User: How can an antibody grip a helical surface where exposed hydrophobic side chains lie among acidic groups and lysines? It has to cover the greasy patches while finding partners for the charges beside them. The target is YhaI, an uncharacterized Bacillus subtilis protein.

Target sequence: MDSMDHRIERLEYYIQLLVKTVDMDRYPFYALLIDKGLSKEEGEAVMRICDELSEELATQKAQGFVTFDKLLALFAGQLNEKLDVHETIFALYEQGLYQELMEVFIDIMKHFD

Starting antibody Fv: VH: QVQLQESGPGLVKPSETLSLTCTVSGFGLEFQSSHWVRQAPGKGLEWLGVIGSNGETEYNTPFTSRLTISVDTSKNQFSLKLSSVTAADTAVYYCARRLPSGTLHWGQGTLVTVSS VL: EIVLTQSPDFQSVTPKEKVTITCRASQSVGYRLHWYQQKPDQSPKLLIKHAFLRASGIPSRFSGSGSGTDFTLTINSLEAEDAATYYCQQSYSKPLTFGQGTKLEIK

Advisor: Each trial makes substitutions in the running best and is compared with it. All structures, and all gains, losses and neutral effects, are computational estimates rather than measurements. H: and L: mark the antibody's heavy and light chains, and target residues have no prefix. Numbering is sequential along each chain, not by an antibody scheme.

User: What happens with L:Lys49 to Tyr?

Advisor: Predicted binding is unchanged. This framework lysine forms a salt bridge with Glu87, whereas tyrosine only grazes Asp84, His86 and Glu87. A new bridge from H:Arg97 to Asp35 may compensate. The starting design remains the running best.

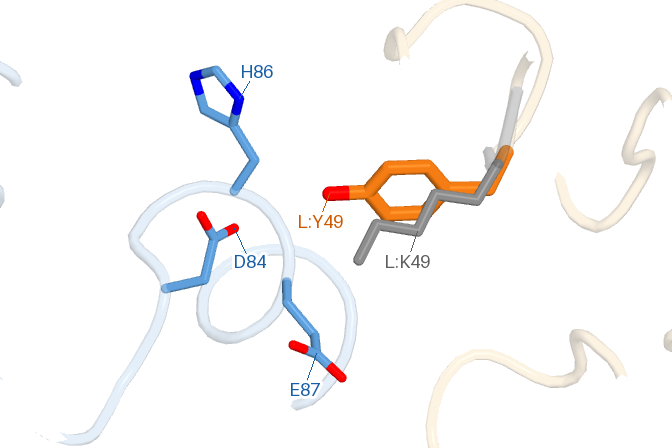
L:Lys49 to Tyr near Asp84, His86 and Glu87, with the old side chain gray, the new one orange and target residues blue. In every panel, a dashed line is a polar contact in that particular model; the text follows the consensus of the predictions, so the two can differ.

User: And H:Phe31 to Leu with L:Arg32 to Lys?

Advisor: The pair scores about level and is not kept. In CDR-H1, leucine retains Val19 and Ile34 and trades Ile15 for Met24, suggesting that this patch accepts a smaller hydrophobic group. In CDR-L1, lysine rests against Glu94 without arginine's salt bridge.

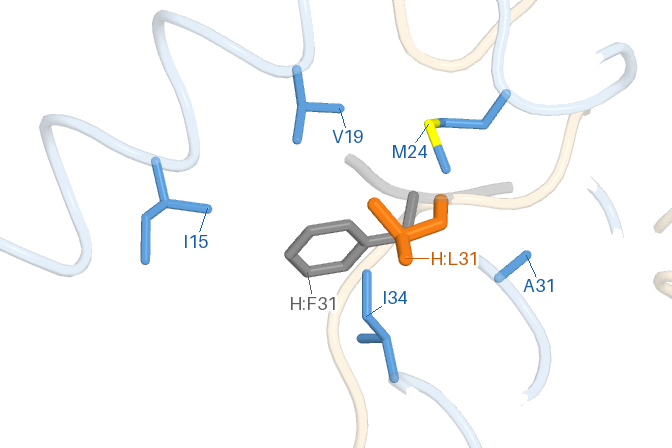
H:Phe31 to Leu beside Ile15, Val19, Met24 and Ile34.

User: What about L:Tyr31 to Gln?

Advisor: Predicted affinity is probably lower, so tyrosine stays. This CDR-L1 residue lies against Phe90, Ile106 and Lys110 and hydrogen bonds to that lysine. Glutamine keeps only Phe90, plausibly because it lacks the ring's broad surface. Some heavy-chain packing also disappears.

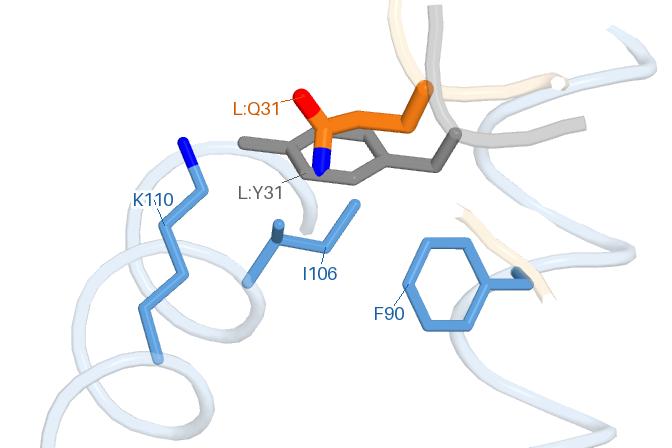
L:Tyr31 to Gln with Phe90, Ile106 and Lys110.

User: How does H:Gln32 to Arg fare?

Advisor: Computed binding goes up, making this the running best. Glutamine has no lasting target contact at this CDR-H1 position, while the longer, positively charged arginine forms a salt bridge with Asp35. That pairing may contribute, though this does not make it indispensable.

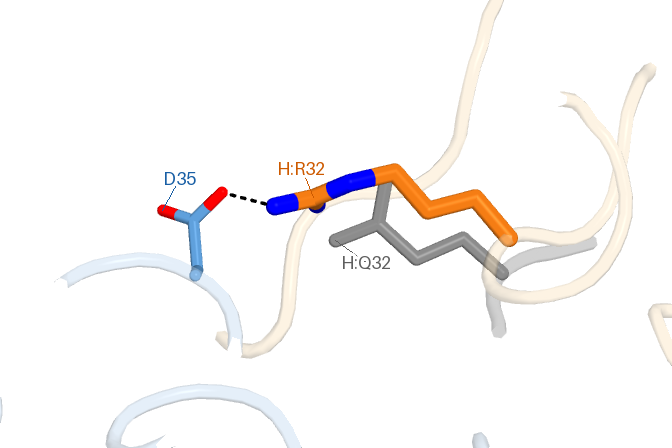
H:Gln32 to Arg beside Asp35.

User: What of H:Leu29 to Tyr, H:Glu30 to Ile, H:Arg32 to Gly and L:Val29 to Ile together?

Advisor: Predicted affinity is about the same, and none is kept. Previously making little or no contact, position H:29 now meets Ala31 and Asp35, and H:30 meets Ile34. This may offset losing the arginine's bridge and the H:Ser33 hydrogen bond to Asp25. Position L:29 stays unengaged.

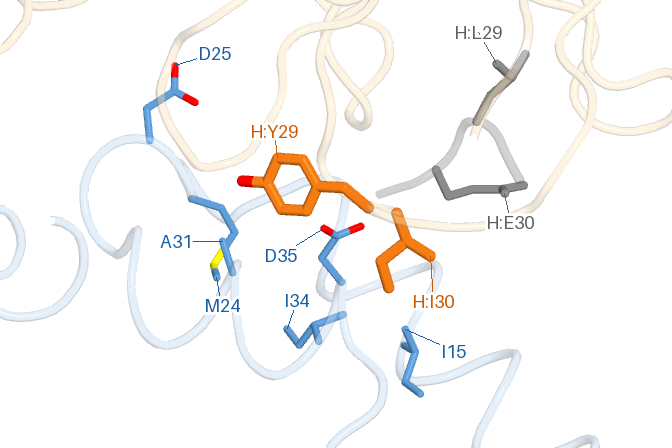
H:Leu29 to Tyr and H:Glu30 to Ile near Ala31, Ile34 and Asp35, with the old binder overlaid on the new pose.

User: And H:Ser33 to Asn?

Advisor: Computed binding holds steady, so serine stays. Either residue hydrogen bonds to Asp25. Meanwhile H:Arg32 leaves Asp35 for Val19, near the like-charged Lys20, and the contacts do not explain why that carries no apparent cost.

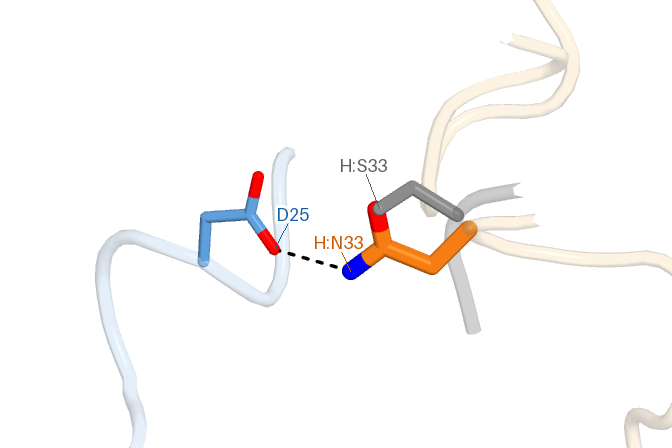
H:Ser33 to Asn beside Asp25.

User: What follows from H:Gly28 to Thr with H:Arg32 to Gln?

Advisor: The design scores alongside the running best, which stands. Threonine brushes Gln16, where glycine made no stable contact, and glutamine gives up the Asp35 bridge. Elsewhere L:Lys49 gains a bridge to Glu87, possibly balancing the loss.

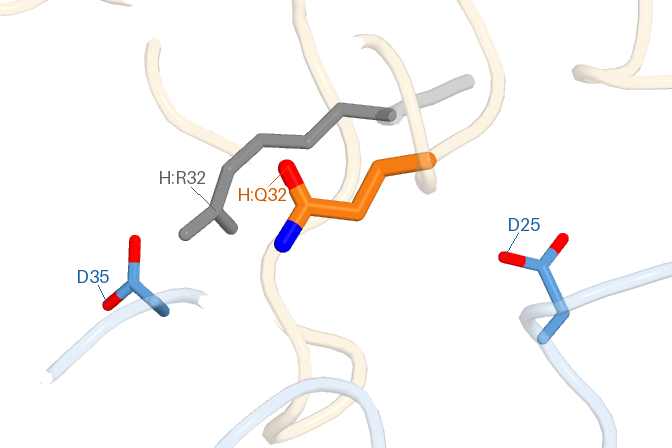
H:Arg32 to Gln with Asp25 and Asp35.

User: How about H:Ser53 to Val, H:Asn54 to Tyr, H:Arg98 to Lys and L:Phe52 to Trp?

Advisor: Predicted binding is reduced, and the set is dropped. In CDR-H2, valine has no hydroxyl to replace serine's hydrogen bond to the Val22 backbone, and tyrosine meets Gln16 and Val19 instead of Lys20. The CDR-H3 lysine still bridges to Asp25, while the CDR-L2 tryptophan exchanges Ile106 for Asp113. The whole antibody also shifts on the target, and no single substitution can be blamed.

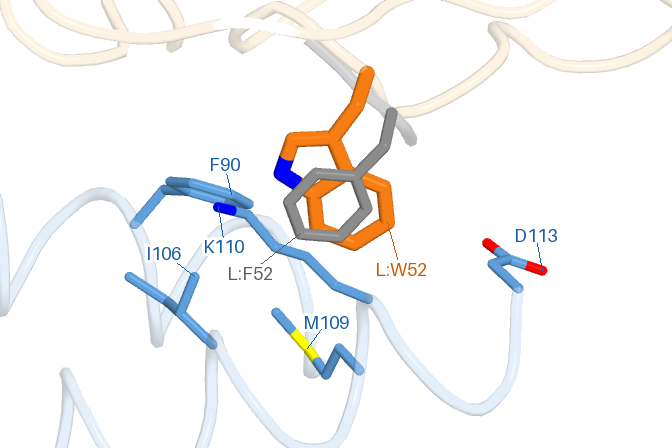
L:Phe52 to Trp among Phe90, Ile106, Met109, Lys110 and Asp113.

User: What do H:Gly55 to Glu and L:Leu53 to Thr do?

Advisor: Predicted affinity is higher, and both enter the running best. Glutamate gives an unengaged CDR-H2 position a salt bridge to Lys20. In CDR-L2, threonine gives up leucine's contact with Phe90 but stays against His86 and adds a hydrogen bond to it. Either polar match could account for the gain.

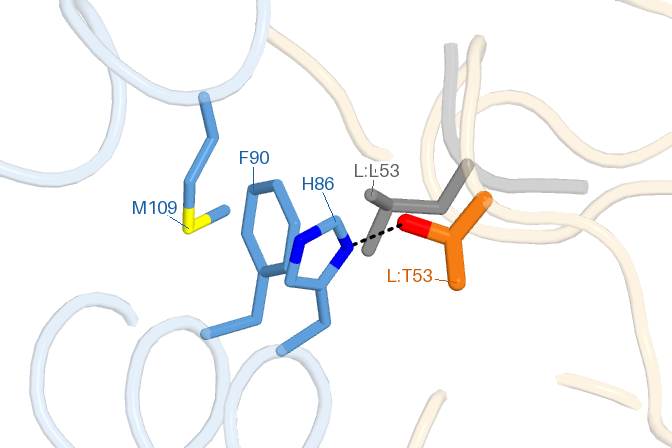
L:Leu53 to Thr near His86, Phe90 and Met109.

User: And H:Glu30 to Gln, H:Gly52 to Ser, L:Arg54 to Leu and L:Lys94 to Tyr?

Advisor: Computed binding is essentially unchanged, so none is retained. In CDR-L3, tyrosine replaces lysine's bridge to Asp23 with a hydrogen bond to Asp25. The other substituted residues touch the target lightly or not at all. H:Glu55 loses its Lys20 bridge, perhaps offset by new heavy-chain packing against Met24.

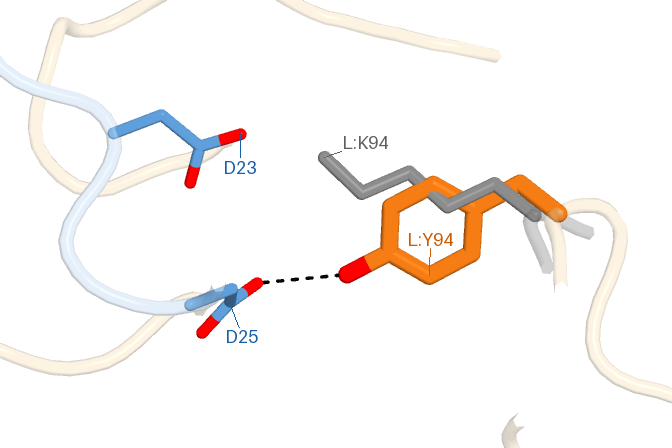
L:Lys94 to Tyr with Asp23 and Asp25.

User: What about H:Glu30 to Gln alone?

Advisor: It scores level and is not adopted. Both side chains merely skim Val19, so the charge here seems to matter little.

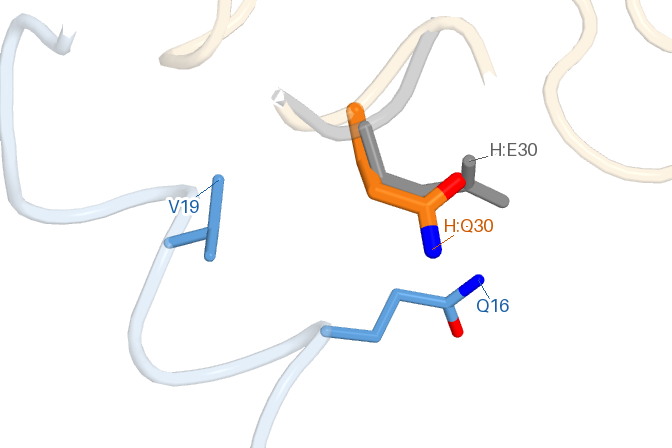
H:Glu30 to Gln near Gln16 and Val19.

User: How do L:Thr53 to Leu and L:Lys94 to Tyr fare?

Advisor: Computed binding goes down, and both are discarded. Leucine adds packing against Phe90 and Met109 but cannot hydrogen bond to His86. Tyrosine again swaps Asp23 for Asp25, and the H:Glu55 bridge again disappears. Because those latter changes also occur in a neutral trial, losing threonine is the likelier cause, although it is not isolated.

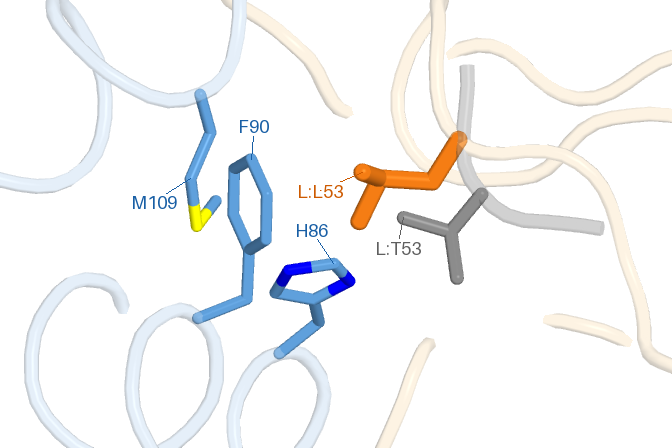
L:Thr53 to Leu beside His86, Phe90 and Met109.

User: And H:Glu30 to Gln with H:Ser34 to Gly?

Advisor: Predicted binding is unchanged, as is the running best. Position H:30 still only skims Val19, and H:34 has no persistent contact either way. H:Arg32 gains a hydrogen bond to the Ala31 backbone while H:Ser33 loses its bond to Asp25, possibly an even exchange.

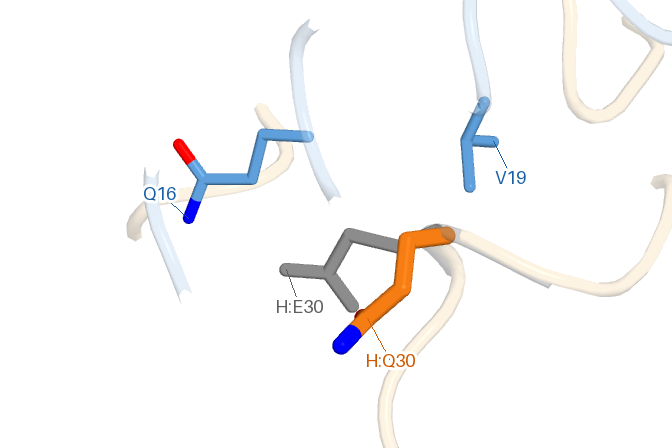
H:Glu30 to Gln with Gln16 and Val19.

User: What happens with H:Phe31 to Tyr and H:Arg32 to Gln?

Advisor: Predicted affinity stays about level, and neither is kept. The more polar ring retains Ile34 but leaves Ile15 and Val19, and glutamine cannot supply the Asp35 salt bridge. New contacts from H:Phe27 to Ile34 and H:Glu30 to Gln16 may make up the difference.

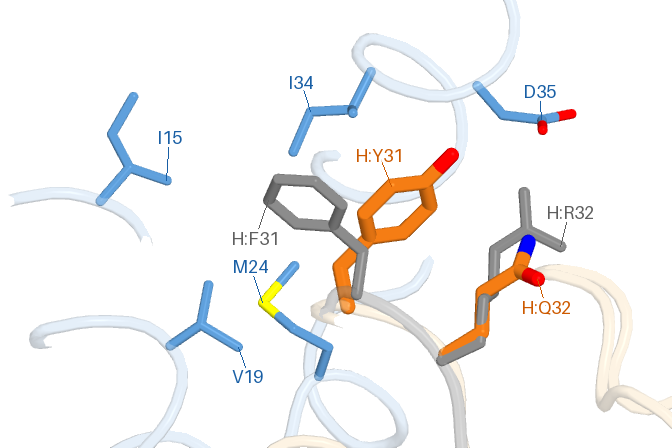
H:Phe31 to Tyr and H:Arg32 to Gln near Ile15, Val19, Ile34 and Asp35.

User: What of H:Gly28 to Pro, H:Glu30 to Gln, H:Gly52 to Ser and L:Arg54 to Leu?

Advisor: This design scores slightly above the running best and replaces it. Glutamine now rests against Gln16, serine lightly touches Asp23 and Asp25, and H:Arg32 gains a hydrogen bond to the Ala31 backbone. Positions H:28 and L:54 remain unengaged. Proline restricts the backbone and might steady CDR-H1, but the small gain belongs to the set.

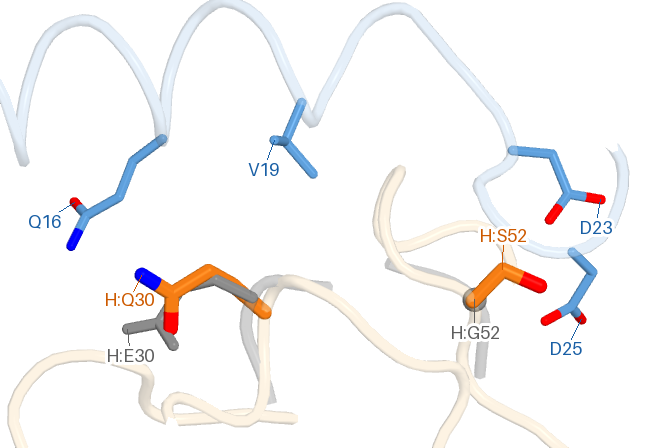
H:Glu30 to Gln and H:Gly52 to Ser with Gln16, Val19, Asp23 and Asp25.

User: How about H:Phe27 to His, H:Arg32 to Trp, L:Arg32 to Ser and L:Lys94 to Arg?

Advisor: Computed binding hardly moves, so the running best stands. Histidine touches Asp35 more lightly than phenylalanine, and tryptophan lies against it without a salt bridge. Serine replaces the Glu94 bridge with a hydrogen bond, while L:Arg94 preserves the bridges to Asp23 and Asp25. Some charge pairs appear replaceable, perhaps because water competes for them at a protein surface.

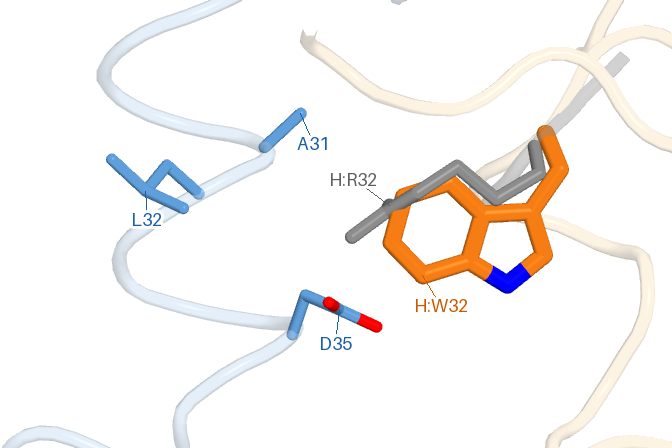
H:Arg32 to Trp beside Ala31, Leu32 and Asp35.

User: And H:Gln30 to Tyr with L:Phe52 to Val?

Advisor: The pair scores below the running best and is dropped. Tyrosine keeps Gln16 and adds Val19, but valine reaches only Phe90, where phenylalanine also covers Met109 and Lys110. That shrunken hydrophobic contact is a plausible cause, though tyrosine could contribute.

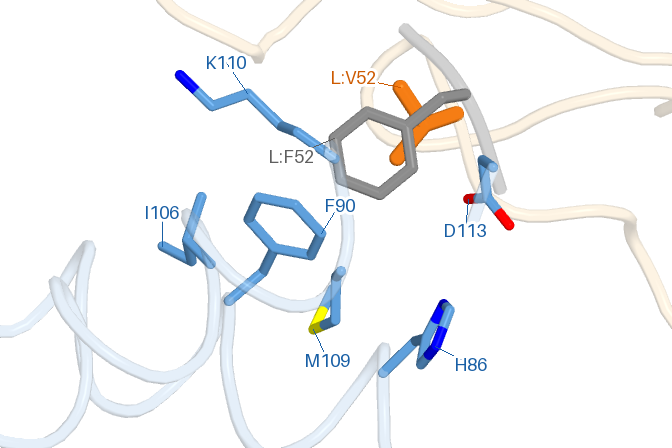
L:Phe52 to Val near Phe90, Met109 and Lys110.

User: What do H:Ser33 to Lys, L:Tyr31 to Gln, L:Arg32 to His and L:His50 to Phe do?

Advisor: Predicted affinity is far lower, and none is carried forward. Glutamine loses tyrosine's Ile106 contact and Lys110 hydrogen bond. At Glu94, histidine offers a hydrogen bond in place of arginine's salt bridge, and the CDR-L2 phenylalanine loses the bond from L:His50 while staying on Phe90. Lysine replaces serine's Asp25 hydrogen bond with bridges to Asp23 and Asp25, but H:Ser53 loses its bonds to the Val22 and Met24 backbone. The combined losses seem to outweigh the new charge pairs.

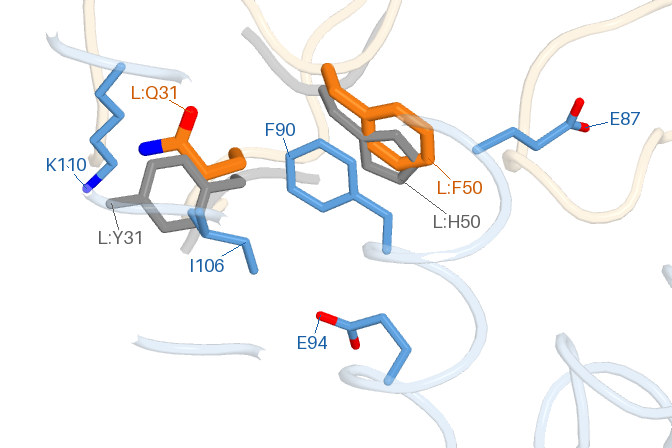
L:Tyr31 to Gln and L:His50 to Phe among Phe90, Glu94, Ile106 and Lys110.

User: Which design is best overall?

Advisor: The one carrying H:Pro28, H:Gln30, H:Arg32, H:Ser52, H:Glu55, L:Thr53 and L:Leu54. Its predicted binding is greatly improved over the start, and its interface is modelled with confidence.

Its sequence is: VH: QVQLQESGPGLVKPSETLSLTCTVSGFPLQFRSSHWVRQAPGKGLEWLGVISSNEETEYNTPFTSRLTISVDTSKNQFSLKLSSVTAADTAVYYCARRLPSGTLHWGQGTLVTVSS VL: EIVLTQSPDFQSVTPKEKVTITCRASQSVGYRLHWYQQKPDQSPKLLIKHAFTLASGIPSRFSGSGSGTDFTLTINSLEAEDAATYYCQQSYSKPLTFGQGTKLEIK

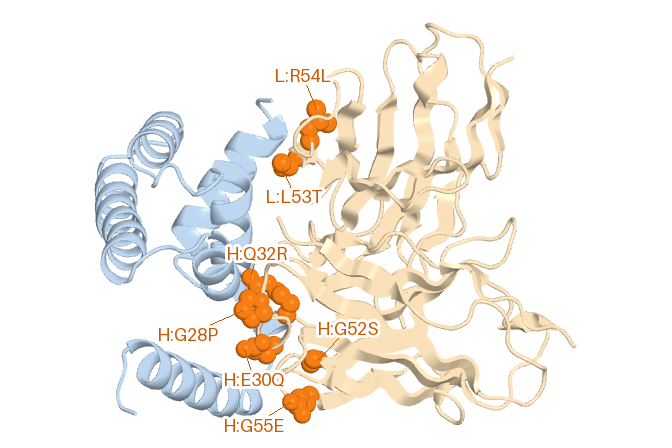
The final complex, with the target pale blue, the binder pale orange and side chains that differ from the start as orange spheres.

User: What does this target want from a binder?

Advisor: In the light chain, the predictions favor aromatic rings at L:31 and L:52 over the patch formed by Phe90, Ile106, Met109 and Lys110. Beside it they favor polar partners: threonine at L:53 for His86, and hydrogen bond donors at L:32 and L:50 for Glu94.

In the heavy chain, they favor a hydrophobic residue at H:31 near Val19, and a small donor at H:53 for the Val22 and Met24 backbone. H:Ser33, H:Arg98 and the light chain's L:Lys94 serve the acidic patch of Asp23 and Asp25, while H:Glu55 complements Lys20. Arginine at H:32, facing Asp35, is the only substitution that improves predicted binding in isolation, yet other residues are tolerated there in combinations.

The predictions argue against shrinking the light-chain rings, or replacing the hydrogen-bonding residues at H:53, L:50 and L:53 with purely hydrophobic ones, although most of that evidence comes from grouped substitutions.